# Nanobody substitutions at an IS110 transposase interface

The target was an IS110 family transposase: MTAAGIDIGKAALDVVIDGAAGVARFANTPVGIGKLIGRLKGVADARVVVEATGGHEEALLDACCDAGIWIARVNPRQARDFARATGELAKTDRIDAHVLCLLSRLLAGRLRRYRAPVPWQRELRGWLRRRDQVVTTLQAQKQQMAMAPAVIGKLMARARLCAASARMNC

The starting nanobody, numbered sequentially along its chain, was: QLQLVESGGGLVQAGGSLRLSCTASGSDYAMGWFRQGPGKEREFVASIGWDDGITYYVDSVKGRFTISRDNAKNTLYLQMNSLKSEDTAVYYCAAVELTPDSYRFHWGKGTRVTVSS

Backbone model:
């Protein structure tokens, strides 16, 4: 059994694997994930822990599941509470992968293994994410439209004030 | 609340053996050993899984140290064989409590191990 922790960002995967030196970085892309899966298959029965990152983790989770690699996802509050509870870790930009690896060493037996959704469920997940993006865009456009009349009103008020000052023949 | 009491530290010659014990005042904890050498940060040494009994070791102690647990006595052990001067450290027992919403990590006071050449 080999513990591993992966700190998942939008563009990068920072990986700590028991028995390997330091933190390894891979691109959060199909090619980078493929390289990471190859690395994980090279170690004895990996136990991988990741934190939920608002969907950036889903490609790796699905790929690990499809490759037969044990992986578990913890929520961000649980990861933060564990990190605070350890108290002993030095602050670094790598601390999340190291903390997740330690979480694997101690608690993998209590974590639920990730099960990838079937293809139609993966497709639905993609559609729901698209819908949320559209709703956010529409709300931002409504806010901009509400502010645009106010901005125009302020410009018009300034123009009227300037005109009023000129008429007074100060 | 949870109390962790370590024992078994001491002075030992290089190549010797020592067994550390850690008694918890309760049950249902994942447990492990950490150590802090002179001028160093605390590092992971070994752990044993809650339900599966799966063990993990830092590479520097593999083949020399053995972690074990007696659930009836709520006691964690670390058997340290073939001790080296670089094993000199304060050894800390740790217990991890899983709550529905969080993790709680408990530390012992530590037991000093000194390996003389």
């Amino acid at each position: 059994m080999t513990a591993a922790g992966i700190d998942i960002g939008k563009a990068a995967l920072d990986v700590v694997i028991d028995g390997a030196a330091g933190v390894a970085r891979f691109a959060n892309t199909p090619v980078g994930i493929g390289k990471l899966i190859g690395r994980l298959k090279g170690v004895a029965d990996a136990r991988v822990v990741v934190e939920a990152t608002g969907g950036h983790e889903e490609a790796l989770l699905d790929a690990c599941c499809d490759a037969g690699i044990w992986i578990a996802r913890v929520n961000p509050r649980q990861a933060r509470d564990f990190a605070r509870a350890t108290g002993e870790l030095a602050k670094t930009d790598r601390i999340d992968a190291h903390v997740l690896c330690l979480l694997s060493r101690l608690l993998a037996g209590r974590l639920r293994r990730y099960r990838a959704p079937v293809p139609w469920q993966r497709e639905l997940r993609g559609w729901l994410r698209r819908r949320d993006q559209v709703v956010t865009t529409l709300q931002a456009q409504k806010q901009q439209m509400a502010m645009a009349p106010a901005v125009i009103g302020k410009l018009m008020a300034r123009a009227r004030l300037c005109a009023a000052s000129a008429r007074m023949n100060c | 609340q949870l109390q962790l009491v370590e024992s078994g530290g001491g002075l030992v010659q290089a190549g010797g053996s020592l067994r550390l014990s850690c008694t918890a005042s309760g049950s249902d904890y994942a447990m492990g050993w950490f150590r802090q050498g002179p001028g160093k940060e605390r590092e992971f040494v070994a752990s044993i899984g809650w339900d599966d009994g799966i063990t993990y070791y830092v590479d520097s102690v593999k083949g020399r140290f053995t972690i074990s647990r007696d659930n009836a006595k709520n006691t964690l052990y670390l058997q340290m064989n073939s001790l080296k001067s670089e094993d000199t450290a304060v050894y800390y027992c740790a217990a991890v409590e899983l709550t529905p919403d969080s993790y709680r990590f408990h530390w012992g006071k530590g037991t000093r191990v000194t390996v003389s050449s």

All structures and binding effects here were computed rather than measured, and they may be mistaken.

## CDR2, CDR3 and the target's N-terminus and helices

The first mutant, Ile54Tyr in the binder's CDR2 loop, was predicted to bind far worse than the start. Ile54 had rested against target Met1, pairing two nonpolar side chains. With tyrosine, the binder could not be placed reliably. The larger ring may have fitted poorly beside the target's N-terminus. The starting sequence remained the working design.

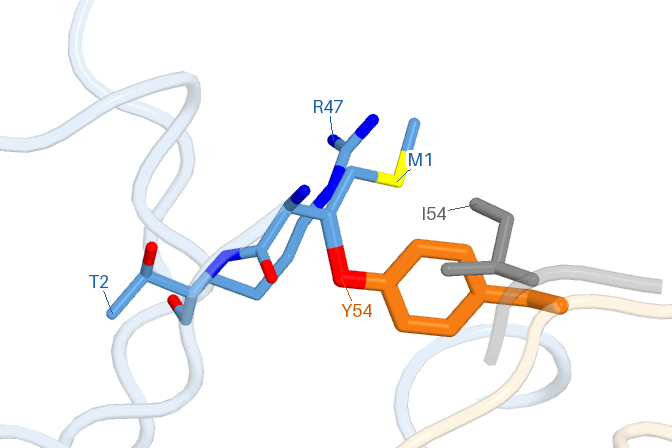
Ile54Tyr beside target Met1, Thr2 and Arg47, with the old side chain gray, the new one orange and target residues blue. Each close-up shows one of several predicted models, with close polar atoms joined by dashes; the description keeps to bonds found in a majority of the models.

Phe105Asn, near the end of CDR3, had a strongly negative predicted effect. The phenylalanine had covered a largely nonpolar helical patch made of target Phe82, Ala85, Thr86 and Leu106. No dependable complex emerged with asparagine, whose amide would probably be costly to bury there without hydrogen-bond partners.

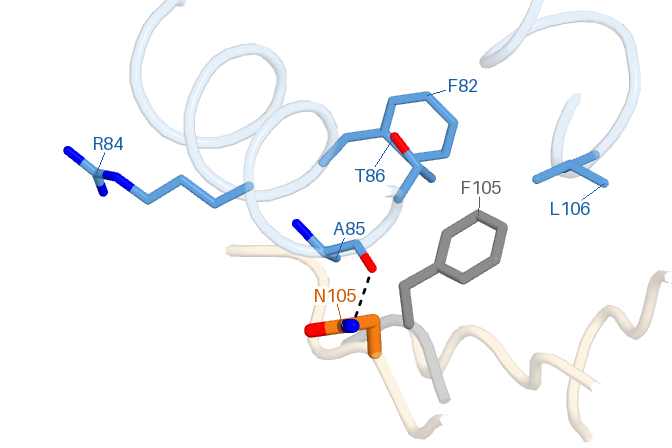
Phe105Asn with target Phe82, Arg84, Ala85, Thr86 and Leu106.

Ser47Arg, at the base of CDR2, ranked about the same as the working design and was not kept. Serine had hydrogen-bonded to the backbone of target Arg105. The mutant docked differently, its arginine bonding to the backbone of target Ala146 and lying against Met147 and Pro149. The tie therefore did not show that arginine fitted the original site.

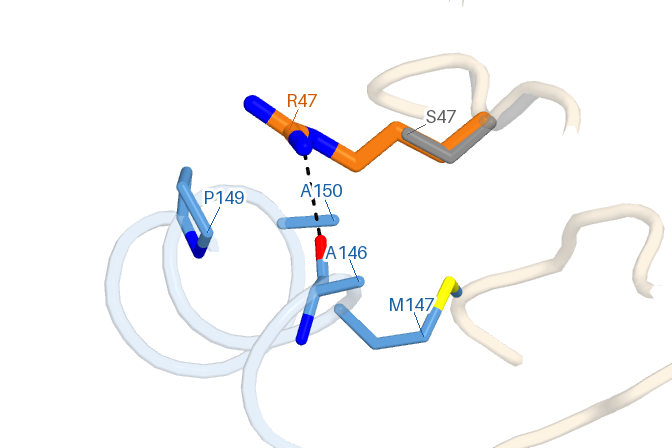
Ser47Arg with target Ala146, Met147, Pro149 and Ala150, the old binder superimposed on the new pose.

Asp101Glu in CDR3 was predicted to be harmless, with no gain. Aspartate had only grazed target Arg77, Gln78 and Asp81. Glutamate preserved the negative charge and hydrogen-bonded to Arg77 through its own backbone, a contact that made no direct use of the longer side chain. The working design kept Asp101.

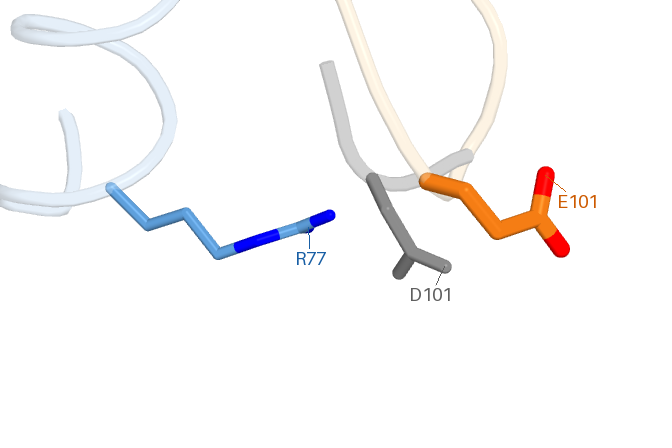
Asp101Glu beside target Arg77.

Tyr56Asp, just past CDR2, ranked far worse. The tyrosine had spanned target Met1, Thr2, Ala3 and Arg105, linking the N-terminus to a helix. The aspartate mutant had no trustworthy binding arrangement. A short carboxylate probably could not replace that broad ring, even with a positively charged arginine nearby.

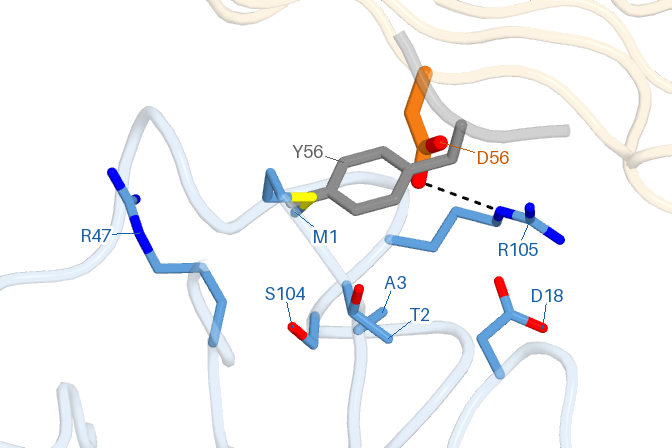
Tyr56Asp with target Met1, Thr2, Ala3, Asp18, Arg47, Ser104 and Arg105.

The predicted effect of Tyr103Phe in CDR3 was neutral. Both rings lay against target Gln78, Phe82, Leu103 and Leu107, and binder Phe34 picked up a contact with target Leu106. The tyrosine hydroxyl thus appeared dispensable in this mostly hydrophobic pocket, but the substitution was not carried forward.

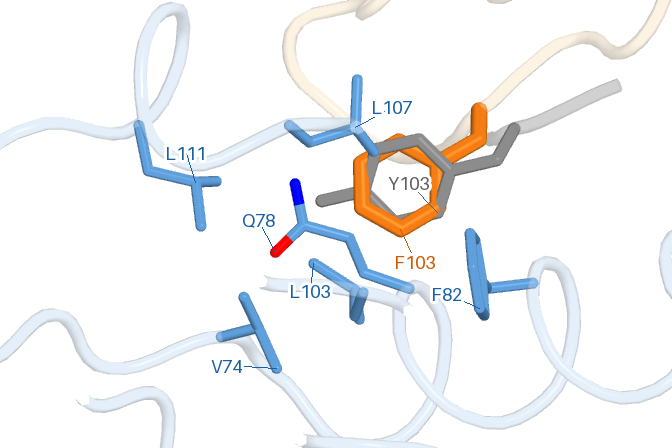
Tyr103Phe among target Val74, Gln78, Phe82, Leu103, Leu107 and Leu111.

Asp52Ser+Asp101Tyr, which altered both loops, was predicted to be harmful. Binder Asp52 had only brushed target Gly109, and Asp101 had sat at the fringe of target Arg77, Gln78 and Asp81, yet the mutant could not be positioned with confidence. Such light contacts did not explain the result, and neither substitution could be blamed alone.

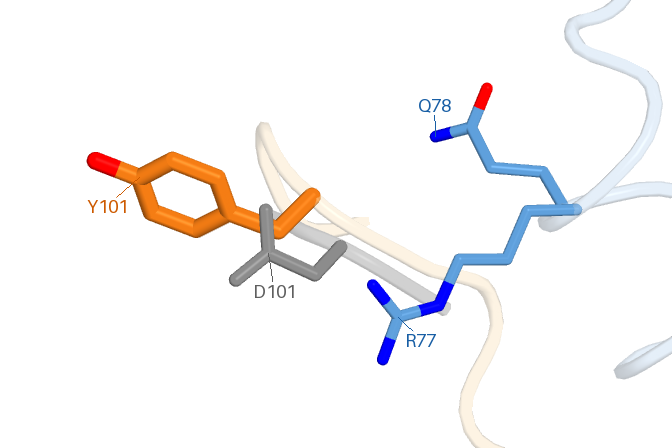
Asp101Tyr beside target Arg77 and Gln78.

Phe105Val was predicted to bind better and became the working design. Valine still met target Phe82 and Ala85, although it no longer reached Thr86 or Leu106. Around it, binder Trp107 gained a hydrogen bond to the backbone of target Ala85, the backbone of binder Pro100 bonded to target Gln78, and binder Tyr103 reached target Val74. A compact side chain that stayed nonpolar, unlike asparagine, may have let CDR3 settle more favorably.

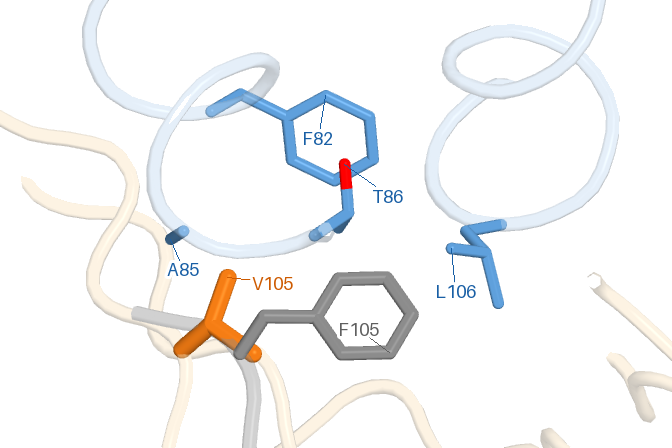
Phe105Val with target Phe82, Ala85, Thr86 and Leu106.

## The base of CDR2 and the middle of CDR3

Ser47Thr was predicted to be very harmful. In the working design, serine bonded to the backbone of target Arg105 and touched Leu106. Threonine retained a hydroxyl, but gave no reliable model of the complex. Its extra methyl may have crowded a tight site, an interpretation consistent with the arginine mutant having docked elsewhere.

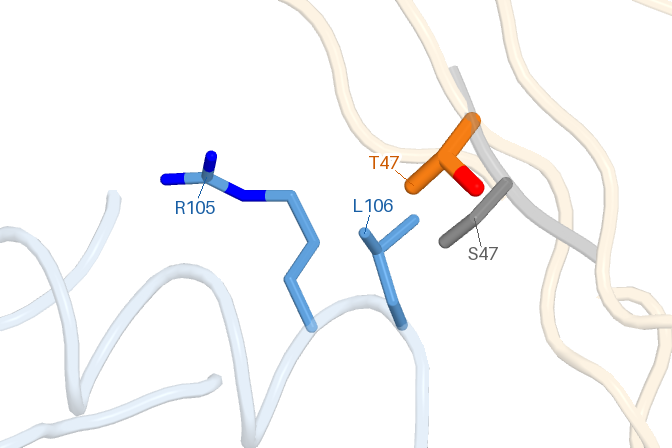
Ser47Thr beside target Arg105 and Leu106.

Pro100Gly ranked worse. The proline's backbone had hydrogen-bonded to target Gln78, whereas glycine made no persistent contact. The salt bridge from binder Asp52 to target Arg47 also disappeared, as did the contacts of binder Leu98 with target Arg110 and binder Tyr103 with target Val74. Proline restricts the backbone and glycine frees it, so the loop may have held its shape less well.

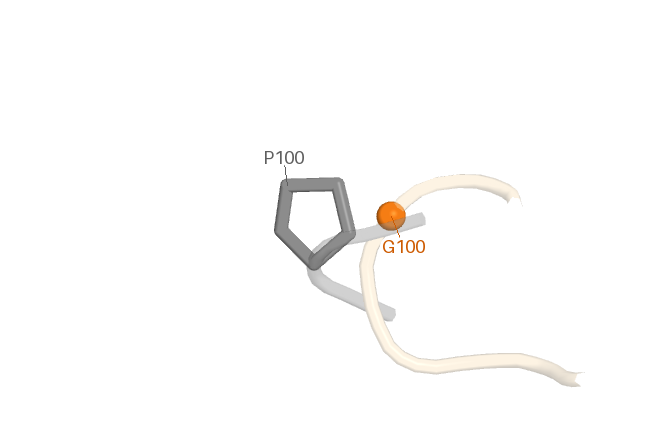
Pro100Gly, with no target residue near enough to be drawn.

Leu98Gln left predicted binding about unchanged and was not adopted. Leucine had leaned on target Arg110, which the more polar glutamine scarcely reached. Binder Glu41 gained a salt bridge to target Lys91, binder Val96 met target Leu106, and binder Ser102 bonded to target Asp81. These gains may have offset the loss of contacts from binder Asp52, Pro100 and Tyr103 to target Arg47, Gln78 and Val74, respectively.

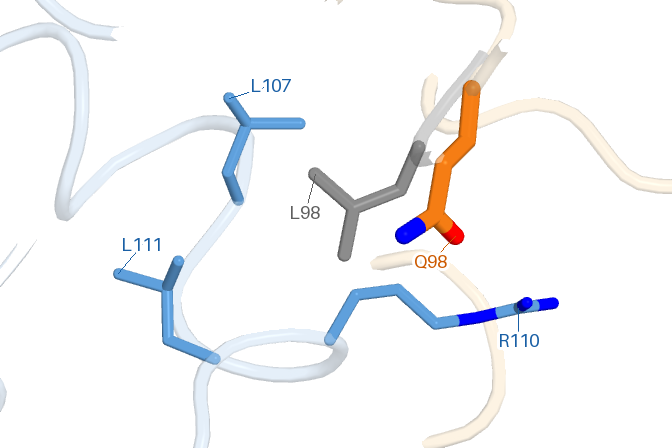
Leu98Gln with target Leu107, Arg110 and Leu111.

## The surface around target Phe82

Tyr103Trp had a negative predicted effect. The indole retained the contacts with target Gln78, Phe82, Leu103 and Leu107 but lost Val74. Binder Ser102 gained a bond to target Asp81, while the binder's Asp52 salt bridge and Pro100 backbone bond were lost. The double ring may have been too bulky to occupy the pocket without shifting its neighbors.

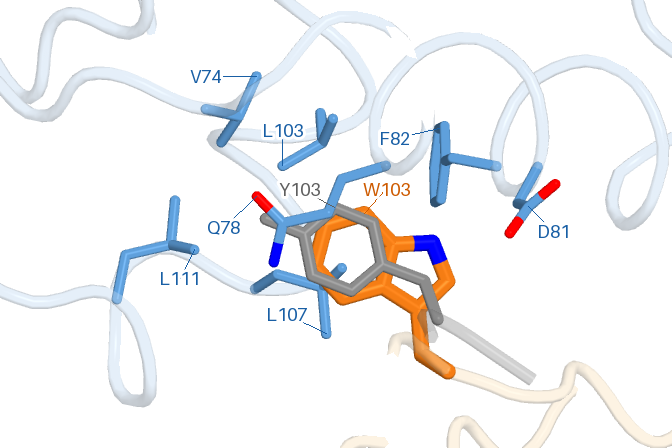
Tyr103Trp among target Val74, Gln78, Asp81, Phe82, Leu103, Leu107 and Leu111.

Val105Trp was predicted to bind worse, so valine stayed. Tryptophan extended beyond target Phe82 and Ala85 to Thr86, Leu102 and Leu106, and binder Phe34 and Arg42 reached target Leu89. However, the contacts that binder Pro100, Tyr103 and Trp107 had gained with valine all vanished. As with phenylalanine, a large ring seemed to cover more of the target at the expense of the surrounding loop's fit.

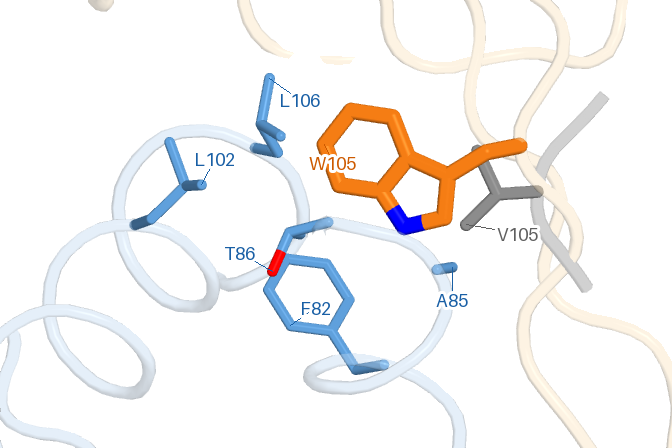
Val105Trp with target Phe82, Ala85, Thr86, Leu102 and Leu106.

## Target Arg110 and the N-terminal strand

Trp50Pro+Leu98Met ranked far better, and both substitutions entered the working design. Proline in CDR2 touched target Arg110, as tryptophan had, while the flexible, unbranched methionine in CDR3 reached target Leu107 as well as Arg110. Binder Ser102 and Tyr103 gained hydrogen bonds to target Asp81 and Gln78, respectively, although binder Asp52 lost its salt bridge. A stiffer CDR2 or improved nonpolar packing could have contributed, but neither substitution was tested alone.

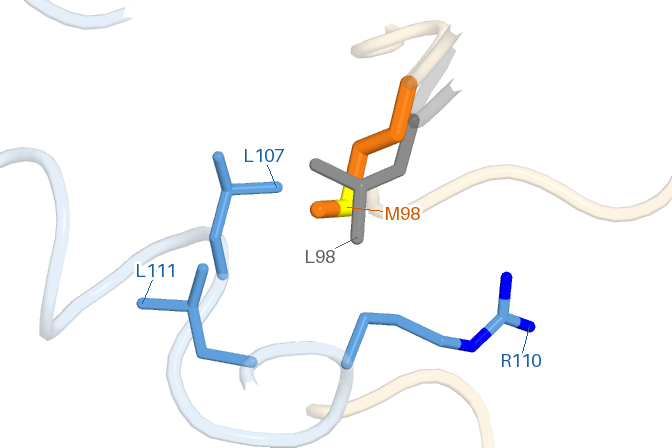
Leu98Met with target Leu107, Arg110 and Leu111.

Tyr56Trp was predicted to be harmful. Tryptophan preserved the packing against target Met1, Thr2, Ala3 and Arg105, reached target Arg47, and hydrogen-bonded to the Arg105 backbone. These richer contacts did not account for the poorer ranking, and the working design retained tyrosine.

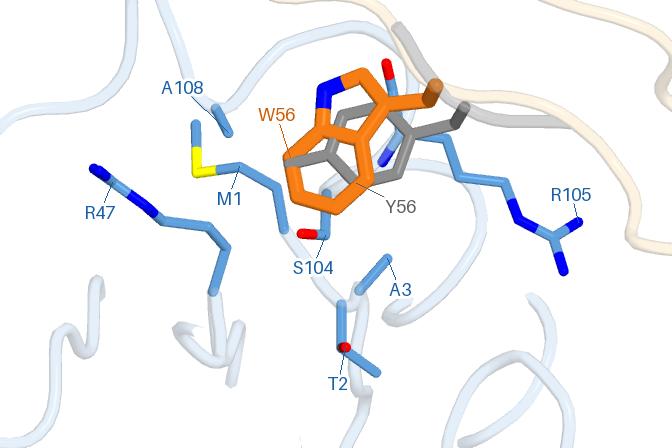
Tyr56Trp with target Met1, Thr2, Ala3, Arg47, Ser104, Arg105 and Ala108.

## The pocket between the target's helices

For Tyr103Asn, the predicted effect was strongly negative. Tyrosine had hydrogen-bonded to target Gln78 while nestling against it and target Phe82, Leu103 and Leu107. With asparagine, the binder's placement became uncertain. An amide can also form hydrogen bonds, but this one was probably too short and polar to replace the ring's packing.

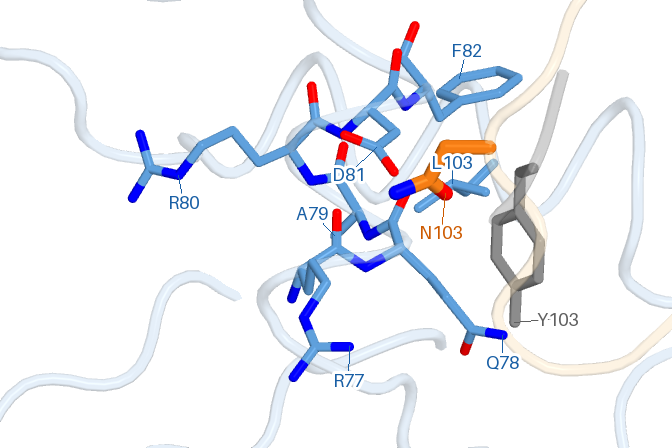
Tyr103Asn, overlaid on the earlier design's pose, with target Arg77, Gln78, Ala79, Arg80, Asp81, Phe82 and Leu103.

Tyr103Ile was predicted to be helpful and was carried forward. Isoleucine gave up the hydrogen bond but still packed against target Gln78, Phe82, Leu103 and Leu107. Target Arg47 regained its salt bridge with binder Asp52 and bonded to binder Tyr56, and binder Val96 met target Leu106, while binder Pro100 lost its bond to Gln78. The pocket apparently needed nonpolar bulk without requiring a ring, and the more compact shape may have improved the fit elsewhere.

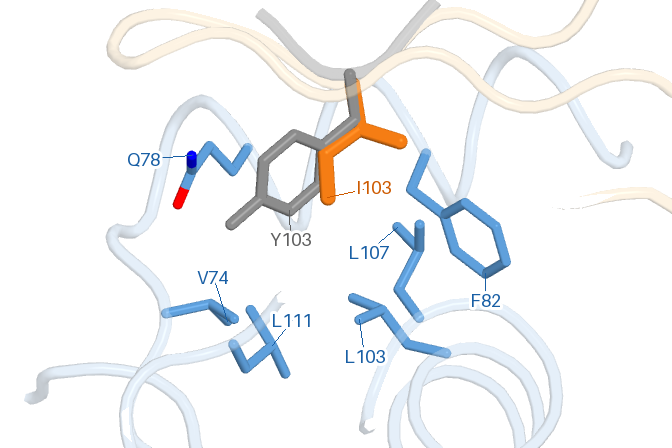
Tyr103Ile among target Val74, Gln78, Phe82, Leu103, Leu107 and Leu111.

Ile103Gly ranked far worse. Lacking a side chain, glycine only skimmed target Gln78, Asp81 and Phe82 and no longer reached Leu103 or Leu107. Binder Met98 also exchanged its contacts with target Arg110 and Leu111 for one with Gln78. Emptying the pocket probably removed a hydrophobic anchor and let the neighboring methionine drift.

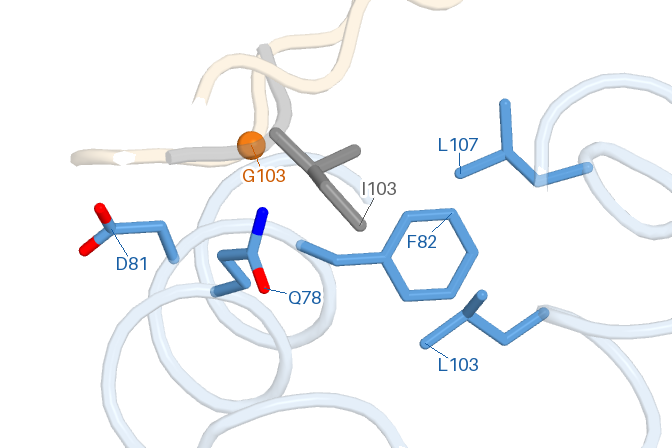
Ile103Gly with target Gln78, Asp81, Phe82, Leu103 and Leu107.

## The whole interface

The best design combined Trp50Pro+Leu98Met+Tyr103Ile+Phe105Val. It was predicted to bind far better than the start, with a confidently modelled interface.

Its sequence was: QLQLVESGGGLVQAGGSLRLSCTASGSDYAMGWFRQGPGKEREFVASIGPDDGITYYVDSVKGRFTISRDNAKNTLYLQMNSLKSEDTAVYYCAAVEMTPDSIRVHWGKGTRVTVSS

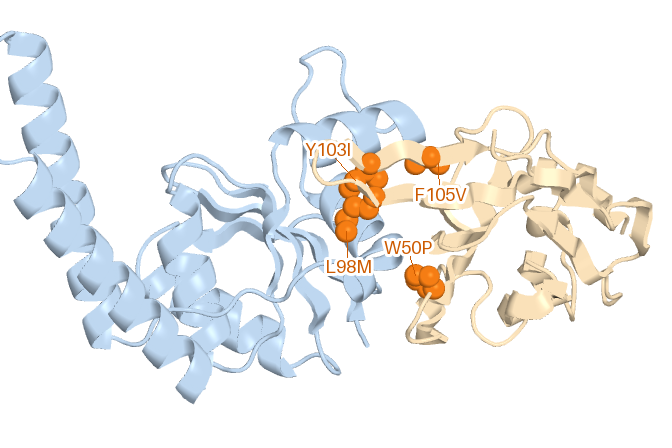
The final complex, with the target pale blue, the binder pale orange and the side chains that differ from the start as orange spheres.

The predictions favored moderately sized hydrophobic side chains in CDR3 facing the target's helices. Binder position 103 did best with isoleucine against target Gln78, Phe82, Leu103 and Leu107, and position 105 with valine against target Phe82 and Ala85. Asparagine and tryptophan were disfavored at both, as was glycine at 103. Near target Arg110, binder Pro50 and Met98 were favored as a pair.

Around CDR2, the predictions favored keeping the binder's small Ser47 against the backbone of target Arg105, its aliphatic Ile54 on target Met1, and its aromatic Tyr56 across the N-terminus. They argued against threonine at 47, tyrosine at 54, and aspartate or tryptophan at 56, and against replacing CDR3's Pro100 with glycine. At positions 56 and 105, a larger side chain touched more of the target yet was predicted to bind worse, so fit appeared to matter more than coverage.